The target is a cytoplasmic protein from Peribacillus.

Target sequence: MIIKTTEANGHIIATANTDSIVLTDEQSALDIIMTISSKTGSSRIALNKEAISEDFFKLSTKLAGEILQKFANYHIKFAIIGDFSSYTSKPLKDFIYECNKGNNVFFVPSEQEAIDNLSKAL

Starting binder sequence: SLRRHKEKAYAAAKEQGLLTPRMKEVLATLEKILDEIEASGGKPTPEQEEEFIDNLMFIVIIIIFFGDPPDGKAILN

Predicted starting complex, target first:
Amino acid sequence: MIIKTTEANGHIIATANTDSIVLTDEQSALDIIMTISSKTGSSRIALNKEAISEDFFKLSTKLAGEILQKFANYHIKFAIIGDFSSYTSKPLKDFIYECNKGNNVFFVPSEQEAIDNLSKAL
Amino acid sequence: SLRRHKEKAYAAAKEQGLLTPRMKEVLATLEKILDEIEASGGKPTPEQEEEFIDNLMFIVIIIIFFGDPPDGKAILN
């Protein structure tokens, strides 16, 4: 996992990139949170979509709820970088849409958009 | 029971001021699924349960990030 930092709008934003699946459960979510905090001091994290178990994007597995509750408990702002246009589940599409209007989790097509959203999130 | 989860989701959304038009639409979808289950004998098929949980998880995640306190997992208990 390659981690780089950007300072934007007074915040340190950590961008992690990997070609392997690393975010699979609550424990791996905690491991990522602690690793990035230790290495960068950041609580504003961007990760490429390919690093995340596809079960996250099937809401009935409850994986998204478990992972995102962990991020919320640790006050983490999270961006997922990738293409989300192929999903057909209405609850999933609505979830993505509503999250993008908020301040805590963002589904975006590029690293720059992840940095922009994470830097401005309240 | 699935109906208990829907009632907890409704109560949490109402308490948090999150009964937006989209939230109401999802709650109505949950009620429709429950009505179909009851009309067919009261025991959900795996497909009905999956569809119910998909919609319930939308509400759970909204509560996690837009609620105060952010306790969406409580709906699943």

All structures and binding outcomes described here come from computation rather than measurement.

The first mutant combines D54T, N55E and L76I. In the starting binder, the initial baseline, D54 on helix 3 hydrogen-bonds to target S60, while N55 and L76 only graze target P91 and K62, respectively. Given these mutations, the binder is expected to roughly equal the baseline, which is retained. T54 rests against target L59 and P91, E55 also meets P91, and binder K73 loses a backbone hydrogen bond to target Q69. The added packing may offset the lost bonds.

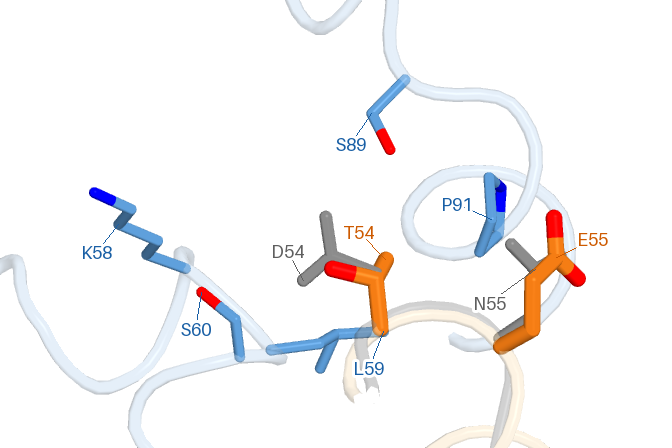
D54T and N55E, with old side chains in gray, new ones in orange, and target residues including L59, S60 and P91 in blue. These views use one predicted model apiece and draw its polar contacts as dashes; the text goes by what most predictions agree on, which may be fewer bonds.

The second mutant carries F65R and G72L. Binder F65 lies against target L68, N104 and V105, with a backbone hydrogen bond to N104, and the G72 backbone bonds to target Q69. The prediction is that this pair makes binding far worse. R65 only skims N104 and V105, L72 meets target G65 and E66, and both bonds disappear. A charged arginine probably suits this largely nonpolar patch poorly, although replacing the glycine may also contribute.

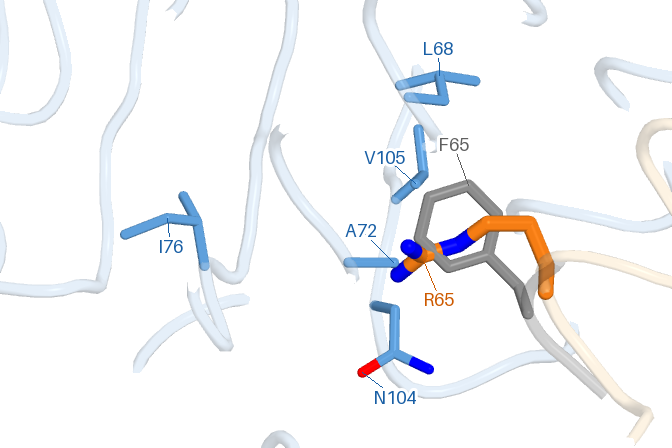
F65R with target L68, A72, N104 and V105.

Next, D71N removes the charge from a binder loop residue that only brushes target Q69. The computed outcome for binding is essentially no change, and the baseline stays. N71 is just as peripheral, suggesting that charge here matters little.

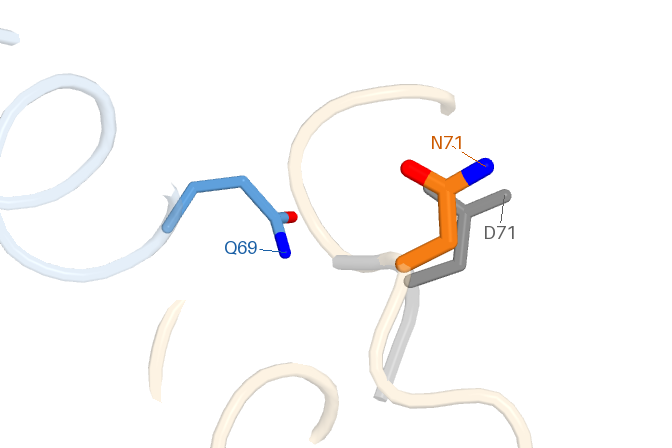
D71N beside target Q69.

E50N replaces a helix 3 glutamate that forms a salt bridge with target K58. The variant brings no appreciable gain or loss in predicted binding and is set aside. The shorter, neutral N50 lies against target S60 instead. The bridge appears dispensable, as ion pairs often are when water competes for them.

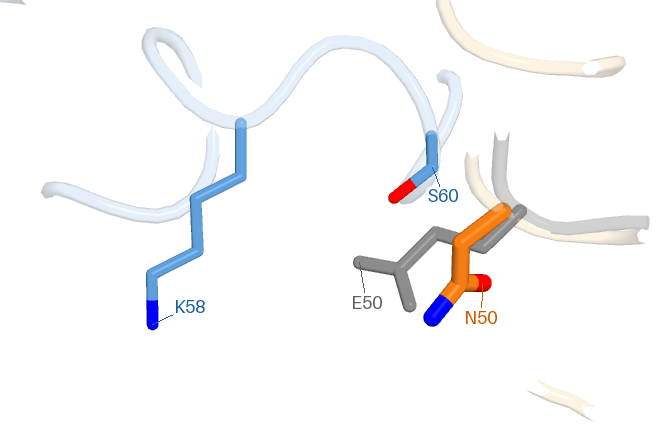
E50N with target K58 and S60.

N55S, F58I and I61W all alter helix 3. Binder N55 grazes target P91, F58 contacts target D94, F95 and E98, and I61 sits against target A64 and F95. With these mutations, predicted binding falls far below the baseline. Neither S55 nor I58 holds a consistent contact, and W61 lies against target F95, E98 and C99, away from A64. Losing the ring at 58 and adding bulk at 61 are both plausible causes.

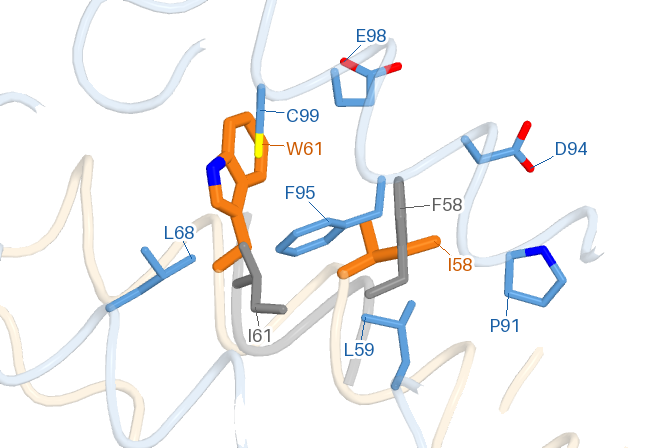
I61W and F58I with target D94, F95, E98 and C99.

R22S and K73S remove two positive charges. R22, on helix 2, forms a salt bridge with target D94 but lies near the like-charged target K90; K73, on helix 4, pairs with target E26 and contacts target Q69. Given both serines, the mutant is expected to bind about as well as the baseline, and it is not adopted. S22 hydrogen-bonds to target E98, S73 scarcely reaches Q69, and binder E25 gains a salt bridge with K90. These new polar contacts may compensate for those lost.

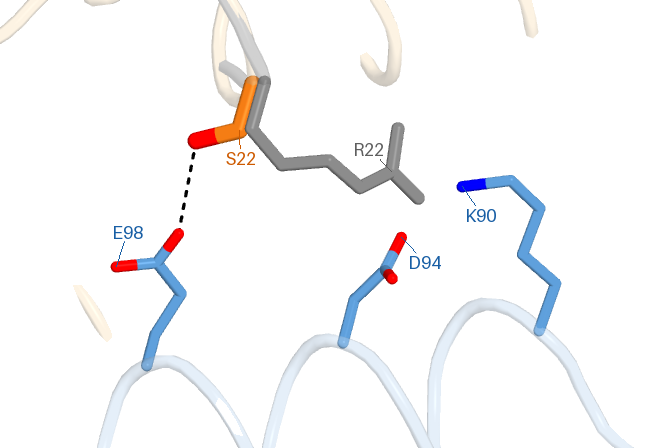
R22S with target K90, D94 and E98.

M57W enlarges a helix 3 residue that rests against target L59 and K62. This mutation is predicted to make binding far worse. The binder cannot be placed reliably on the target, so no new contacts can be described. A broad, rigid indole may not fit where a slender, flexible methionine does.

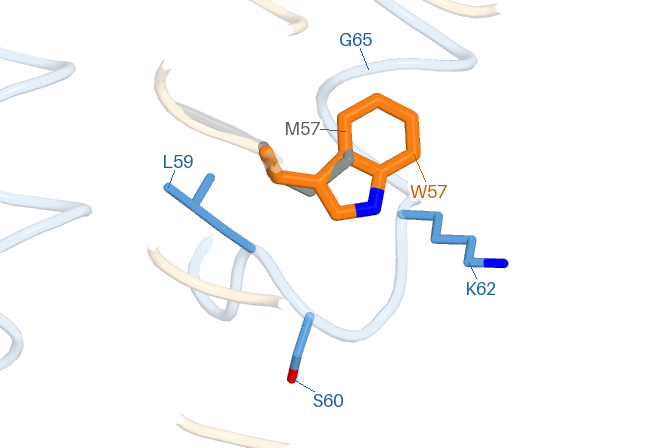
M57W with target L59, S60, K62 and G65.

I61L shifts the branch point of the side chain that contacts target A64 and F95. The computed outcome is an improvement in binding, and this mutant becomes the baseline. L61 keeps both partners and adds target L59 and L68, while binder F65 also reaches F95. Because leucine and isoleucine are equal in size, the gain probably reflects a closer match in shape to this hydrophobic cluster.

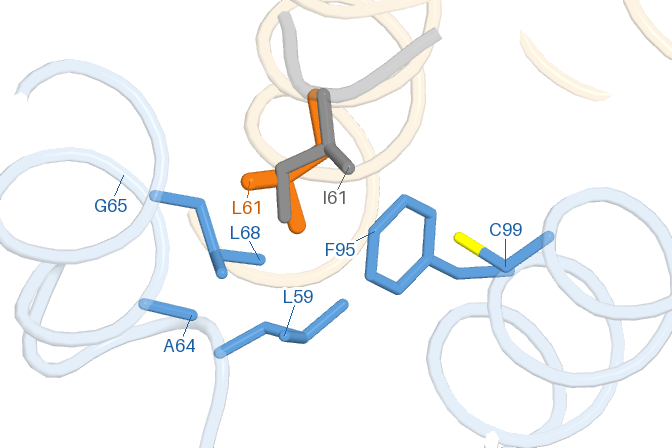
I61L with target L59, A64, L68 and F95.

On this baseline, M57K puts a charge on the position that contacts target L59 and K62. The variant is dropped, as its predicted binding is far worse. Again, no reliable bound arrangement emerges. Lysine is about as slender as methionine, so the likely difficulty is placing a positive charge against nonpolar L59 and beside positive K62.

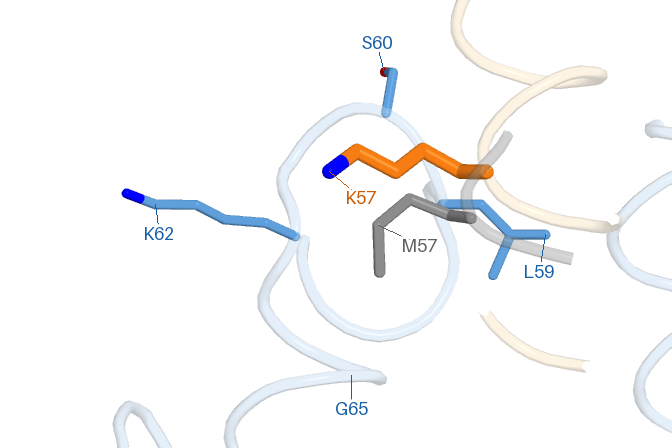
M57K with target L59, S60, K62 and G65.

The next mutant pairs E50H with I62V. Binder E50 forms the salt bridge to target K58, and I62 leans on target E98. With both mutations, the design ranks below the baseline in predicted binding. H50 touches and hydrogen-bonds to target S60, whereas V62 leaves E98 and only skims target F95. Since E50N gives up the same bridge without penalty, the shorter side chain at 62 is a reasonable suspect, but it is not tested alone.

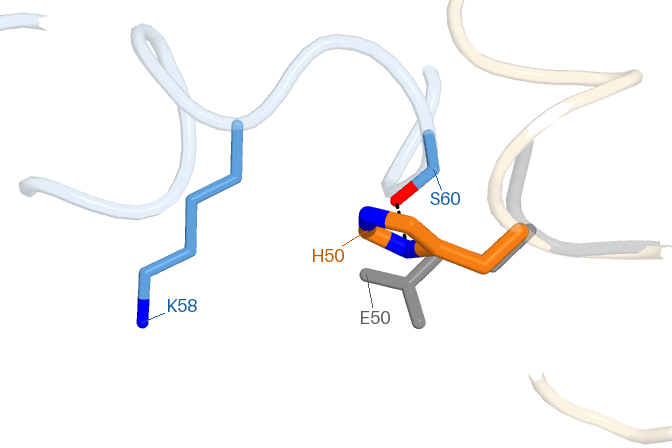
E50H with target K58 and S60.

I53H and D71S alter a helix 3 residue lying across target S60 and K62 and the loop residue near target Q69. Given this pair, binding is expected to roughly match the baseline, which stands. H53 keeps only S60, and S71 has no persistent partner. Binder F65 and P70 lose backbone hydrogen bonds to the target, perhaps balanced by gains such as a hydrogen bond from binder D54 to target S60.

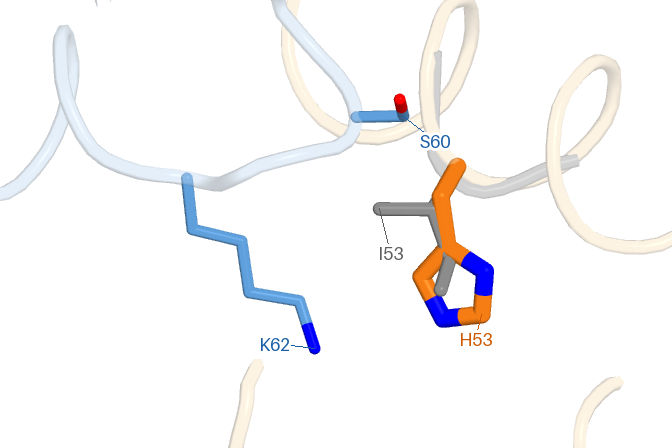
I53H with target S60 and K62.

D54V is combined with L61F. In this baseline, D54 hydrogen-bonds to target S89 and the backbone of target L59 and S60, while L61 sits among target L59, A64, L68 and F95. The prediction is that these mutations make binding far worse. V54 offers packing without hydrogen bonds, and F61 retains only L68 and F95. Together with the I61W mutant, this suggests that aromatic rings fit poorly at 61, though accompanying mutations cloud both comparisons.

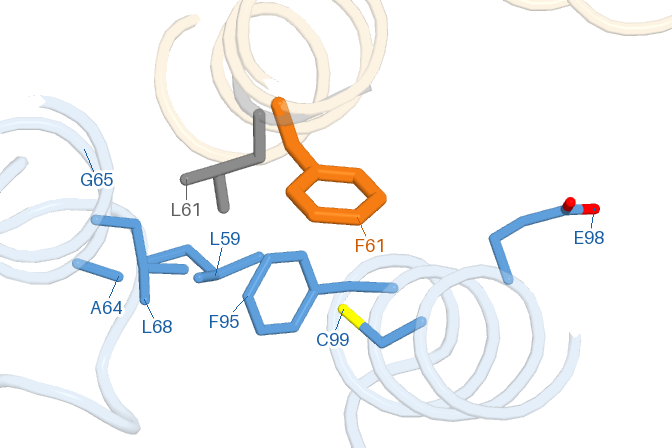
L61F with target L59, A64, L68 and F95.

D54P replaces the same hydrogen-bonding aspartate, and I64L alters a residue touching target G65 and Q69. The computed outcome for binding is little change, so neither is kept. P54 rests on target S60 and P91, and L64 contacts target L68, Q69 and A72. As with threonine at 54, packing may stand in for hydrogen bonds, although the contacts do not explain why a proline is tolerated in this helix.

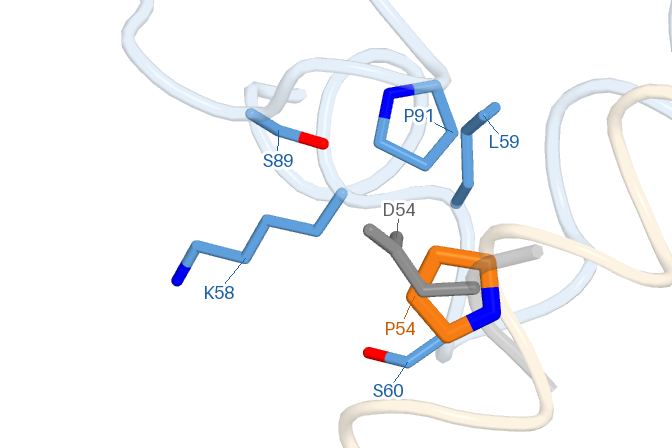
D54P with target L59, S60, S89 and P91.

I53F and K73M come next. Binder I53 contacts target S60 and K62, and K73 now lies along target G65, E66 and Q69. This variant is kept as the new baseline, with better predicted binding. Both new side chains retain those partners, M73 adds a backbone hydrogen bond to Q69, and binder L76 settles against target K62. A broader ring at 53 or an uncharged chain at 73 may pack more favorably, but their contributions are not separated.

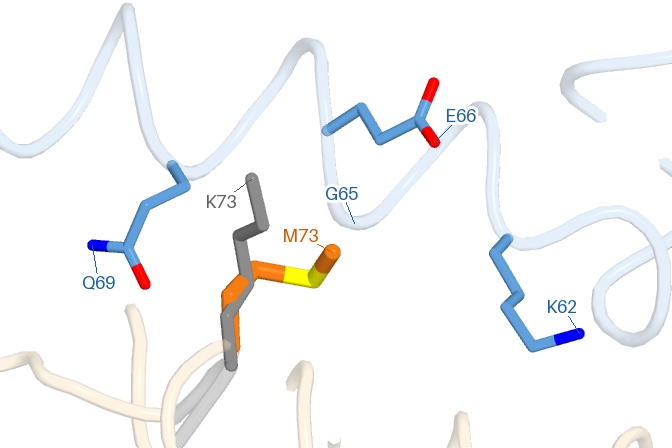
K73M with target G65, E66 and Q69.

Another mutant joins R22K, D54E and F65V. In the current baseline, R22 pairs with target D94, D54 hydrogen-bonds only to target S89, and F65 contacts target L68, F95, N104 and V105. With all three mutations, the binder is predicted to rank above the baseline and replaces it. K22 preserves the salt bridge, and binder E25 gains one with target K90. E54 bonds to S89, to target S60 and to the backbone of target L59 and S60, plausibly because its extra methylene helps it span the site. V65 fits against target F95, C99 and V105 and keeps the backbone bond to N104. No single mutation can be credited, but position 65 evidently does not require a ring.

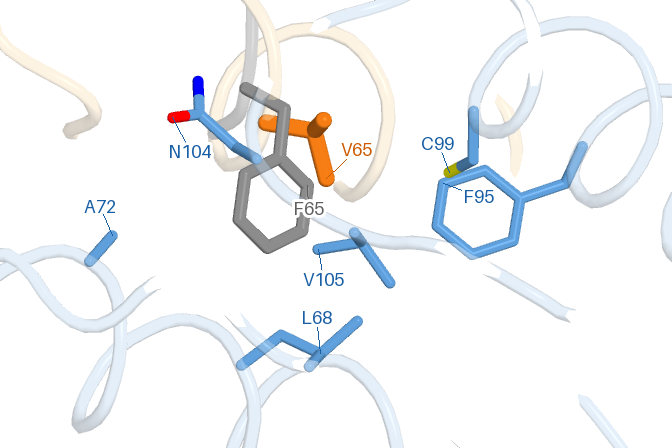
F65V with target F95, C99, N104 and V105.

F58Y adds a hydroxyl to the ring that now contacts target P91, D94 and F95. Given this mutation, binding is expected to stay about level with the baseline, and phenylalanine is retained. Y58 has the same partners and no new hydrogen bond, suggesting that the ring itself supplies the useful contact.

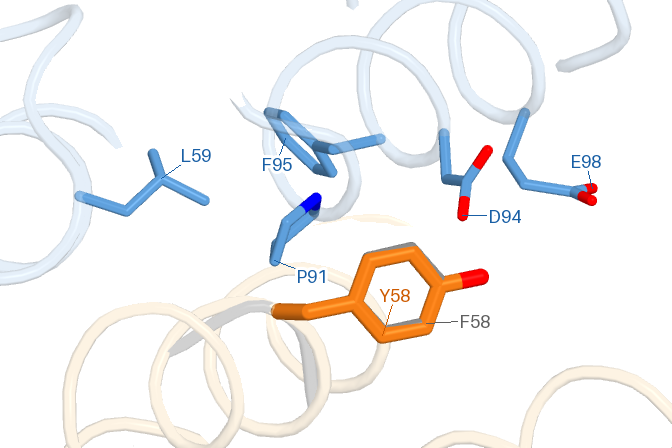
F58Y with target P91, D94 and F95.

P70N, D71A and M73K alter helix 4 and the loop before it. P70 touches target A72, D71 grazes target Q69, and M73 covers target G65, E66 and Q69; the backbones of P70 and M73 both bond to Q69. The mutant is predicted to bind much as the baseline does and is not carried forward. N70 hydrogen-bonds to target Q69 and N73, and binder K73 bonds to Q69 and forms a salt bridge with E66, while binder G72 loses its bond to Q69. Polar contacts seem able to substitute for packing here.

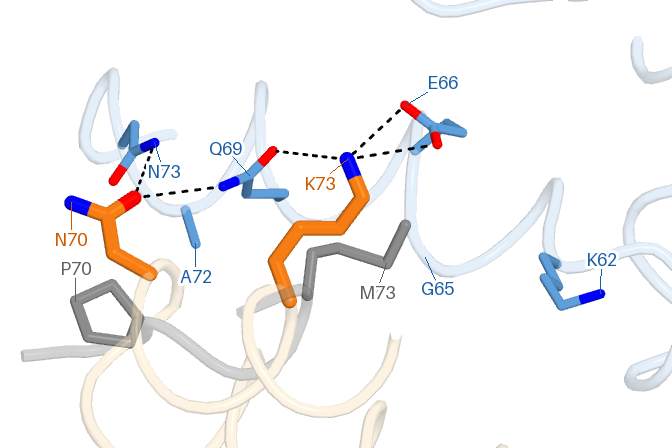
M73K and P70N with target E66, Q69, A72 and N73.

F53A strips away the ring lying on target S60 and K62. The computed outcome for binding is essentially no change, and the baseline holds. A53 touches only S60, and binder E50 trades its salt bridge with target K58 for a hydrogen bond to S60. The ring's contact with K62 appears to contribute little in this background.

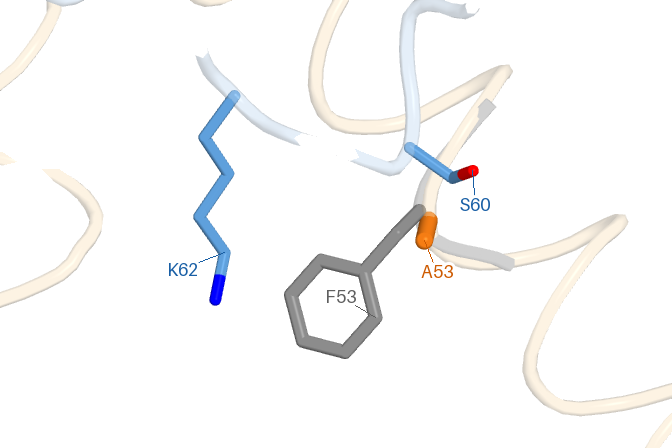
F53A with target S60 and K62.

F53N puts a polar amide in place of the same ring over target S60 and K62. This variant shows no real gain or loss in predicted binding, so F53 stays. N53 contacts only S60, to which binder E50 again hydrogen-bonds. The position seems largely indifferent to size and polarity.

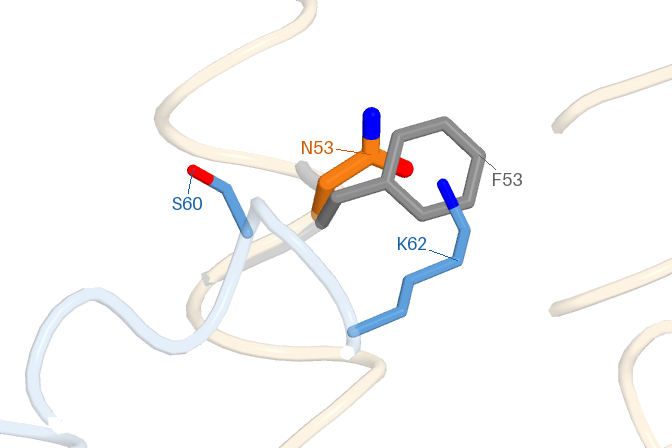
F53N with target S60 and K62.

The best design overall carries R22K, I53F, D54E, I61L, F65V and K73M. Its interface is modelled with confidence, and it is predicted to bind far better than the starting binder.

Final binder sequence: SLRRHKEKAYAAAKEQGLLTPKMKEVLATLEKILDEIEASGGKPTPEQEEEFFENLMFIVLIIIVFGDPPDGMAILN

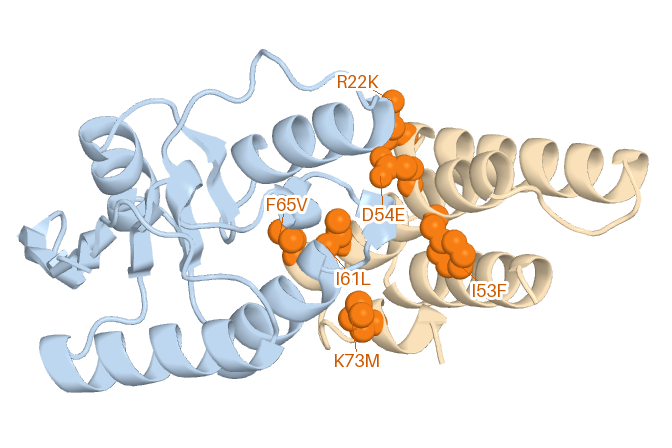
The final complex, with the target in pale blue, the binder in pale orange, and side chains that differ from the start as orange spheres.

For this target, the predictions favor a hydrophobic face on binder helix 3, closely fitted to target L59, A64, L68, F95, C99 and V105. The clearest preferences are for flexible, uncharged methionine at binder position 57 and for leucine over isoleucine at 61. Position 58 accepts either phenylalanine or tyrosine against target P91, D94 and F95. Evidence from combined mutations also supports isoleucine at 62 and a nonpolar residue such as valine at 65, with its backbone bonded to target N104.

Around this core, the favored design uses glutamate at 54 to link target L59, S60 and S89, methionine at 73 along target Q69, and binder K22 and E25 opposite target D94 and K90. These contacts appear more interchangeable, and binder positions 50, 53 and 71 each tolerate single substitutions.

The predictions argue most directly against tryptophan or lysine at 57. With less certainty, because other mutations accompany them, they also disfavor aromatic rings at 61, loss of the ring at 58, a shorter side chain at 62, and arginine at 65 paired with leucine at 72.